The starting design was a 126-residue nanobody that lay against a helical face of a MafI family immunity protein from Rathayibacter, touching it with all three CDR loops. Every structure and every change in binding described here was computed, and none was measured experimentally. Residues are numbered sequentially along each chain, not by an antibody scheme.

Target sequence, possibly one domain of the protein: MDKKLQALREQQLSDLLERTIGMMNPDQAQRVTDYLDHGEYALCLDQLAYELSEIDEPLPTNVIQTIVSLGTTMGLDPRSWQVLRSE

Starting nanobody: QVQLQESGGGLVQAGGSLTLSCAVSGLPSRRYIIGWFRQAPGKEREFVAAILWFAPVTYYTDSVKGRFTISRDNAKNTVFLQMNSLKPEDTAVYYCAAMKLSNIGGLGSPELYEYWGQGTQVTVSS

In silico complex, binder last:
Amino acid sequence: MDKKLQALREQQLSDLLERTIGMMNPDQAQRVTDYLDHGEYALCLDQLAYELSEIDEPLPTNVIQTIVSLGTTMGLDPRSWQVLRSE
Amino acid sequence: QVQLQESGGGLVQAGGSLTLSCAVSGLPSRRYIIGWFRQAPGKEREFVAAILWFAPVTYYTDSVKGRFTISRDNAKNTVFLQMNSLKPEDTAVYYCAAMKLSNIGGLGSPELYEYWGQGTQVTVSS
């Protein structure tokens, strides 16, 4: 991954984490953050989608839209986020 | 160089208020947690409160909920601990500390915090 694309992914996932970390307990947040700190951007997004799917409440629509956009742009399997429920 | 500098400690009567400050510089990245711990004489260091360096997400130990508020000044690289309704059992040396966000599952474990201030004494008289 070239340096500019890596920097973009880092920024995109960091911004998404900022918006969602308060929805997760510390153990959930740790699993997501660990992938980001190691530059595992695809795993970070997949893990975030999984941890958010464990929440009993509907998610903000803009969070889901951002996850879908990033997952699509990164060429990831959409099954990771198809289970997310919008408000 | 990461530096954490506490200030604002002192002597206060029970029921009173005090604000502690932690000046933070040199963090390797934004993905850090700033926490407050306290240590009374003869006791182990215990978790009080924490805030994410990059987001206004906070955590508190049960005994301080509703009395203490942790906050961050985005412009000054400073974390504050506002302590209200102080009790004699709040008497301790208060330390600010920093840990990587990826260790957040161990938020209350002092051994996971990489950087520590020197501490500031808070004494609550009856």
């Amino acid at each position: 991954m070239d340096k500019k694309l890596q920097a973009l992914r880092e920024q995109q996932l960091s911004d998404l984490l900022e918006r969602t970390i308060g929805m997760m307990n510390p153990d959930q947040a740790q699993r997501v953050t660990d992938y980001l700190d190691h530059g595992e951007y695809a795993l970070c997004l997949d893990q975030l989608a999984y941890e958010l799917s464990e929440i009993d409440e509907p998610l903000p629509t803009n969070v889901i839209q951002t996850i879908v956009s990033l997952g699509t742009t990164m060429g990831l399997d959409p099954r990771s986020w198809q289970v997310l429920r919008s408000e | 160089q990461v530096q954490l500098q506490e200030s604002g400690g002192g002597l206060v009567q029970a029921g009173g208020s005090l604000t502690l400050s932690c000046a933070v510089s040199g963090l390797p990245s934004r993905r850090y947690i700033i926490g407050w711990f306290r240590q009374a004489p003869g006791k182990e260091r215990e978790f009080v409160a924490a805030i994410l360096w990059f987001a206004p997400v906070t955590y508190y130990t049960d005994s301080v909920k509703g009395r203490f508020t942790i906050s961050r000044d985005n412009a000054k690289n400073t974390v504050f601990l506002q302590m209200n309704s102080l009790k004699p059992e709040d008497t301790a040396v208060y330390y600010c500390a920093a840990m990587k966000l990826s260790n957040i599952g161990g938020l209350g474990s002092p051994e996971l915090y990489e950087y520590w201030g020197q501490g500031t004494q808070v004494t609550v008289s009856s």

In CDR1, Arg31 formed salt bridges with the target's Glu10 and Asp37, hydrogen-bonded to Ser14 and leaned on Leu36. In CDR2, Leu52, Phe54 and Val57 rested on the target's Ile21, Glu18 and Gly22, respectively. In CDR3, Leu101 covered the target's Ile21 and Thr33, and Ile104 lay across Pro26, Ala29 and Gln30. The nanobody's Ser102 and Gly105 made backbone hydrogen bonds with Gln30, and Ser102 also bonded to Asp37. Each candidate was built on, and compared with, the best design up to that point, called the parent sequence.

G105A, in CDR3, ranked higher than the starting design. Alanine kept the glycine's backbone hydrogen bond to the target's Gln30 and added packing against Asp27 and Gln30, suggesting that a methyl group filled a small gap or steadied the loop. Nearby, the nanobody's Ile104 took over from Ser102 in making a backbone bond with Gln30, while Phe54 reached the target's Ile21. The substitution was carried forward.

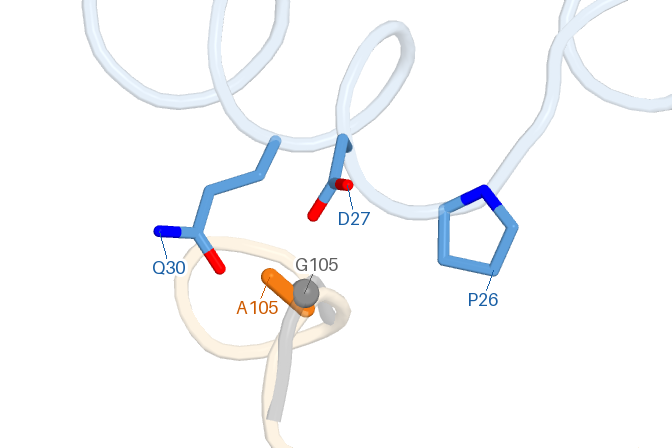
G105A beside the target's Pro26, Asp27 and Gln30, with the old side chain in gray, the new one in orange and target residues in blue. Only one of the repeated predictions is pictured each time, with dashes for its possible hydrogen bonds; the text goes by what most predictions agree on, which may be fewer bonds.

R31L, in CDR1, was predicted to strengthen binding. Leucine gave up the arginine's salt bridges and hydrogen bond, retaining only the contact with the target's Leu36. However, the nanobody's neighboring Arg30 now engaged Ser14 and Asp15, and its Ala55 settled against Glu18. Removing the long, charged side chain may have let the loops seat more comfortably, and exposed salt bridges often contribute little because water competes for both partners. This candidate became the parent sequence.

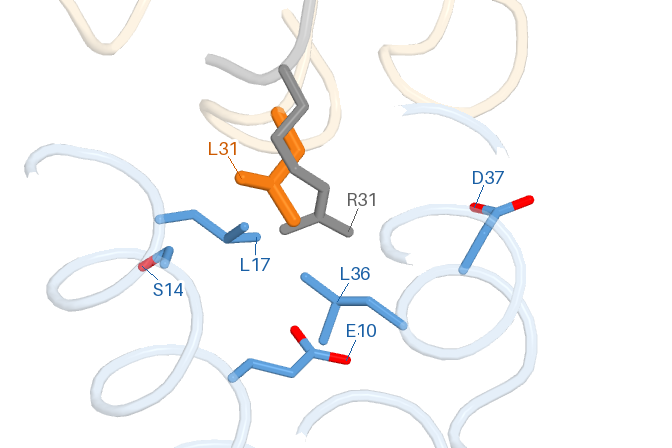
R31L with the target's Glu10, Ser14, Leu17, Leu36 and Asp37.

T58A, in CDR2, left the ranking essentially unchanged. Neither threonine nor alanine made lasting contact with the target. The adjacent Tyr59 came to rest on the target's Pro26, but with no evident benefit, and Thr58 was retained.

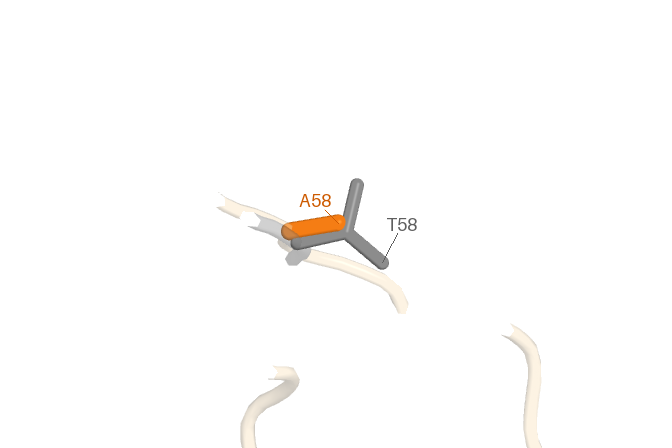
T58A, with no target residue near enough to be drawn.

G106Y, in CDR3, performed on a par with the parent sequence in silico. Tyrosine packed against the target's Gln30, which glycine had only grazed, but the nanobody's Ala105 lost touch with Asp27 and its Leu107 with Pro26. The gain and losses may have canceled, and the substitution was set aside.

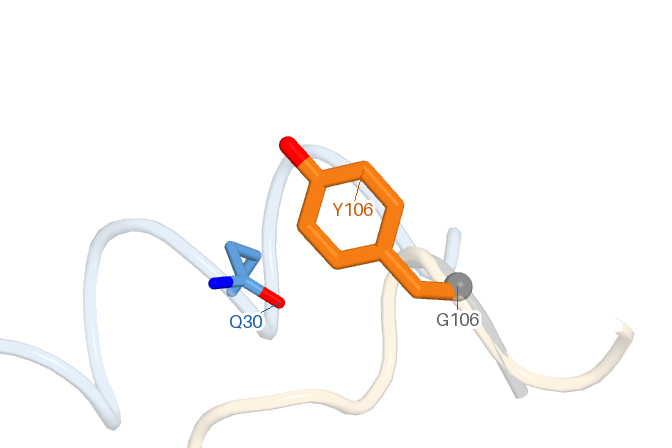
G106Y next to the target's Gln30.

N103V, also in CDR3, gave a poorer predicted binder. Both side chains merely brushed the target's Gln30, so the contacts did not explain the drop. Asparagine adopts turn conformations that are awkward for a β-branched valine, and it may have helped shape the loop. Asn103 stayed.

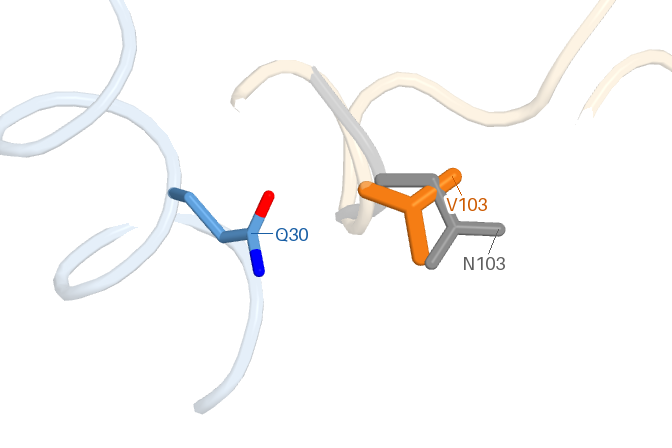
N103V near the target's Gln30.

F54Y, in CDR2, ranked far lower and was rejected. Phenylalanine had packed against the target's Leu17, Glu18 and Ile21, whereas tyrosine held only Glu18. The added hydroxyl was probably hard to accommodate against this largely nonpolar patch, displacing the ring from the hydrophobic side chains.

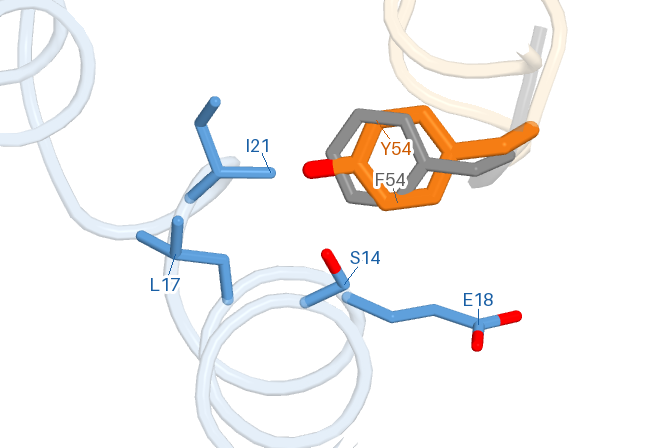
F54Y among the target's Ser14, Leu17, Glu18 and Ile21.

I104L, in CDR3, was predicted to weaken binding sharply. Isoleucine had spanned the target's Pro26, Ala29 and Gln30 and made a backbone hydrogen bond with Gln30; with leucine, the nanobody could not be placed reliably on the target. The two residues are isomers, so the site appeared to depend on the position of the branch as well as on hydrophobicity. Ile104 was kept.

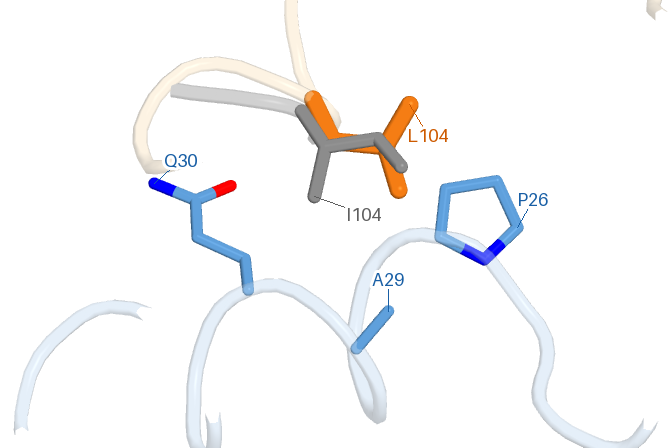
I104L against the target's Pro26, Ala29 and Gln30.

A105Y underperformed badly in silico and was discarded. Alanine had fitted against the target's Asp27 and Gln30, but the tyrosine candidate yielded no trustworthy binding arrangement. A space that accepted a methyl group was presumably too small for an aromatic ring.

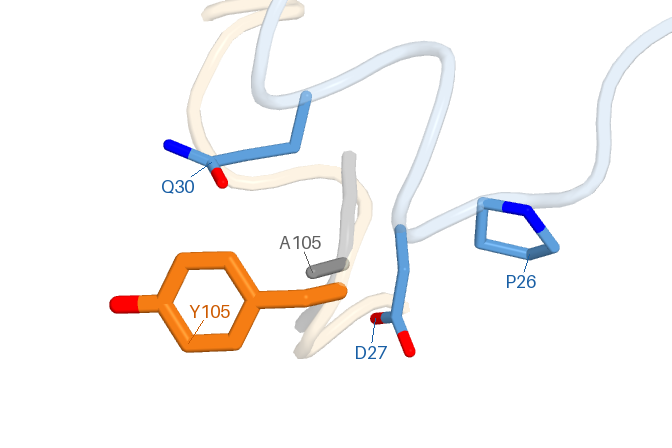
A105Y beside the target's Pro26, Asp27 and Gln30.

L107N, in CDR3, made no appreciable difference to predicted binding. Asparagine only skimmed the target's Pro26, on which leucine had packed, and the nanobody's Tyr59 moved onto that proline, perhaps compensating. Its Val57 and Ala105 also lost their contacts with Gly22 and Asp27, respectively. Leucine seemed dispensable here, but the parent sequence stood.

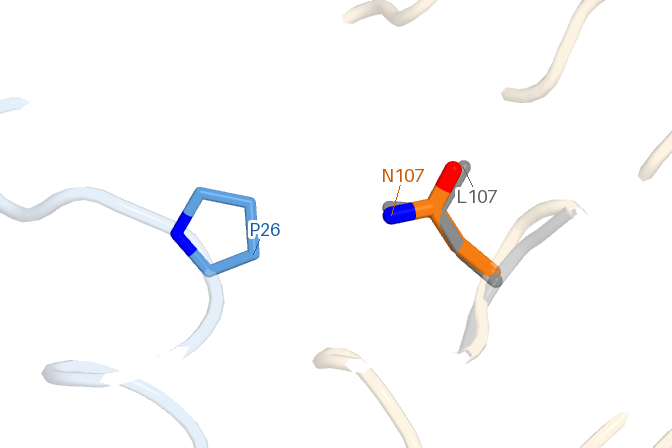
L107N near the target's Pro26.

L112K, farther along CDR3, ranked level with the parent sequence and was not adopted. Neither residue engaged the target steadily, so the new charge had no partner there. The nanobody's Ala105 and Leu107 slipped off Asp27 and Pro26 without apparent cost, suggesting that those contacts were minor.

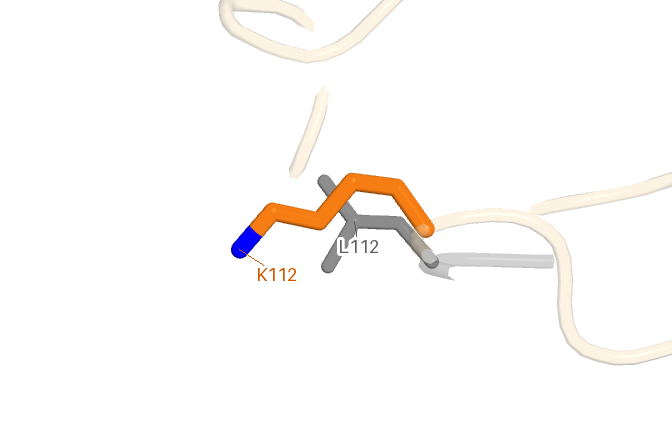
L112K, with no target residue close enough to appear.

F54L/L107Y, spanning CDR2 and CDR3, produced a better predicted binder. Leu54 kept the phenylalanine's packing on the target's Leu17 and Glu18 and exchanged Ile21 for Ser14. Tyr107 lay on Pro26 as leucine had, now joined by the nanobody's Tyr59. Meanwhile, Arg30 lost its hydrogen bond to Ser14, Val57 its packing on Gly22, and Ala105 its contact with Asp27. Leucine may have followed the helix surface more closely, and aromatic rings stack well on proline, but neither substitution was tried alone, so the credit could not be divided. Both entered the parent sequence.

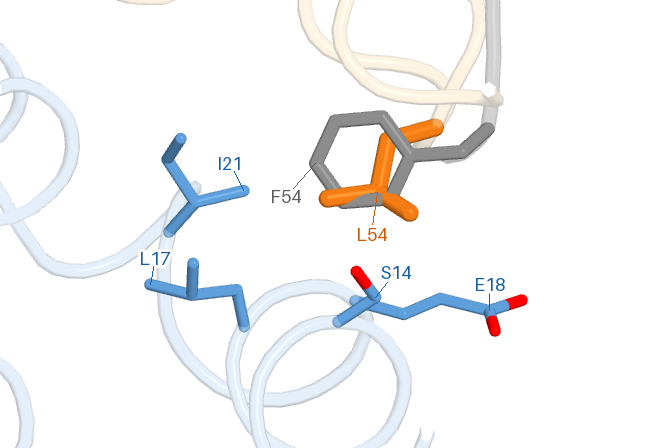
The F54L substitution with the target's Ser14, Leu17, Glu18 and Ile21.

S102Y, in CDR3, ranked lower. Tyrosine spread over the target's Thr33, Asp34 and Asp37 but forfeited the serine's hydrogen bond to Asp37. On this acidic stretch, a small, well-placed hydroxyl was apparently worth more than broader packing, and Ser102 remained.

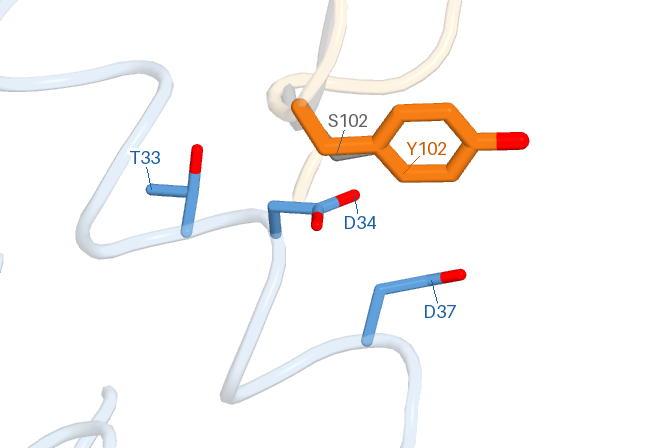
S102Y facing the target's Thr33, Asp34 and Asp37.

L54E gave a much poorer predicted binder and was dropped. The leucine's packing on the target's Ser14, Leu17 and Glu18 disappeared, and the new carboxylate sat close to that of Glu18. Charge repulsion probably compounded the loss of nonpolar contact, consistent with the earlier failure of a polar tip at this position.

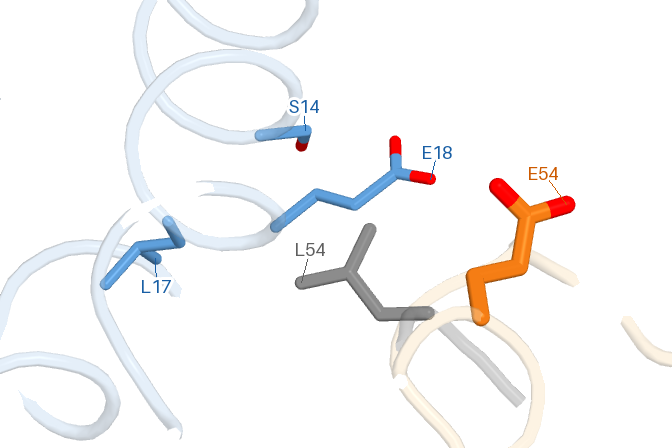
L54E beside the target's Ser14, Leu17 and Glu18.

L31T was about neutral in silico. Threonine only grazed the target's Ser14 and Leu36, where leucine had packed on Leu36. That packing therefore seemed to matter little, and the earlier gain from R31L more likely came from removing arginine than from adding leucine. The parent sequence kept Leu31.

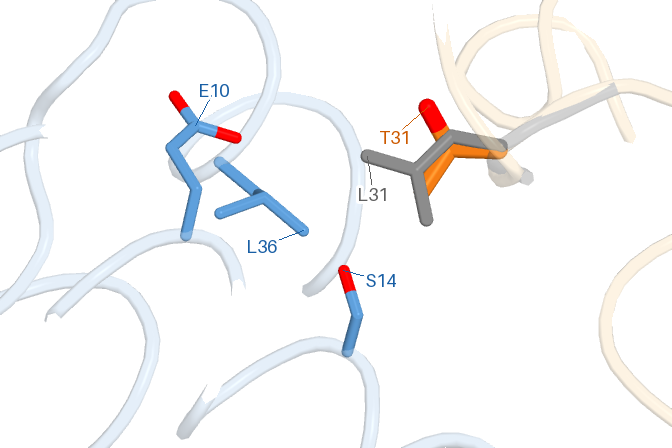
L31T with the target's Glu10, Ser14 and Leu36.

A105W ranked far below the parent sequence. Tryptophan still touched the target's Gln30, but the backbone hydrogen bond at this position was lost, as were those from the nanobody's Ile104 to Gln30 and Leu101 to Thr33. The bulky ring probably pried CDR3 away from the helix, in keeping with the tyrosine result. Ala105 was retained.

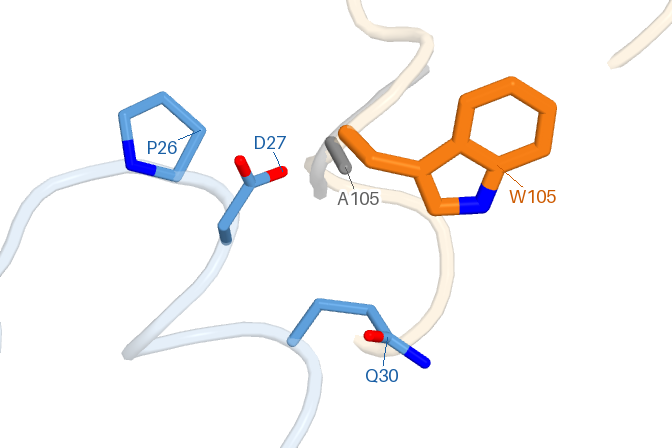
A105W against the target's Pro26, Asp27 and Gln30.

V57T, in CDR2, neither strengthened nor weakened predicted binding noticeably. Valine and the similarly shaped threonine both sat at the fringe of the target's Ile21 and Gly22, where a hydroxyl was presumably easy to tolerate. The substitution was not kept.

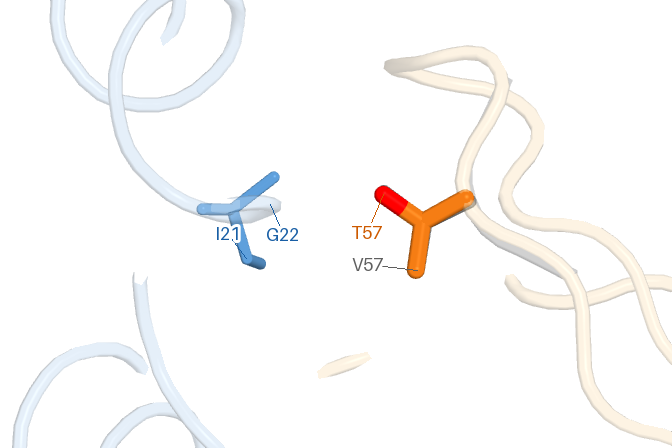
V57T near the target's Ile21 and Gly22.

The best design overall carried R31L/F54L/G105A/L107Y. It ranked far higher than the starting nanobody, and its interface was modelled with confidence.

Final nanobody: QVQLQESGGGLVQAGGSLTLSCAVSGLPSRLYIIGWFRQAPGKEREFVAAILWLAPVTYYTDSVKGRFTISRDNAKNTVFLQMNSLKPEDTAVYYCAAMKLSNIAGYGSPELYEYWGQGTQVTVSS

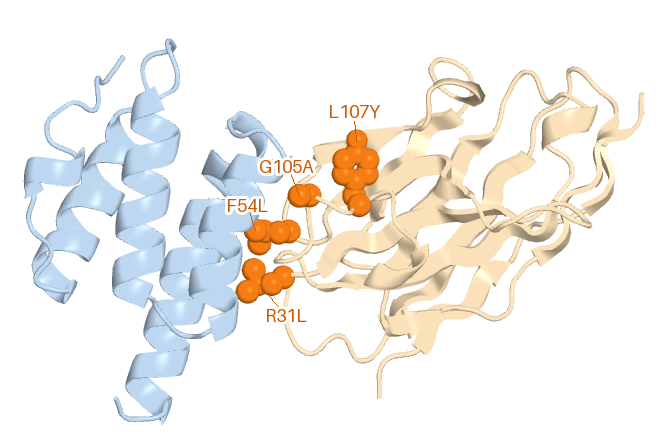
The final complex, with the target in pale blue, the nanobody in pale orange and side chains that differ from the start as orange spheres.

The predictions favored a binder whose CDR3 lay close along the target's helix from Pro26 to Asp37, with backbone hydrogen bonds to Gln30 and Thr33. That fit called for isoleucine at nanobody position 104, alanine at 105, asparagine over valine at 103, and a small hydrogen-bonding serine at 102 facing Asp37. They also favored a nonpolar residue at 54 against the target's Leu17 and Glu18, and an uncharged residue over arginine at 31. In the final model, the nanobody's Leu52 and Leu101 covered Ile21, Tyr59 and Tyr107 flanked Pro26, Arg30 paired with Asp15 and Glu18, and Lys100 paired with Asp37, although these contributions were not tested individually. Positions 57, 58, 106 and 112 tolerated the substitutions tried without gaining from them. The predictions argued most strongly against large aromatic residues at 105, even the modest reshaping to leucine at 104, and a hydroxyl-bearing ring or negative charge at 54.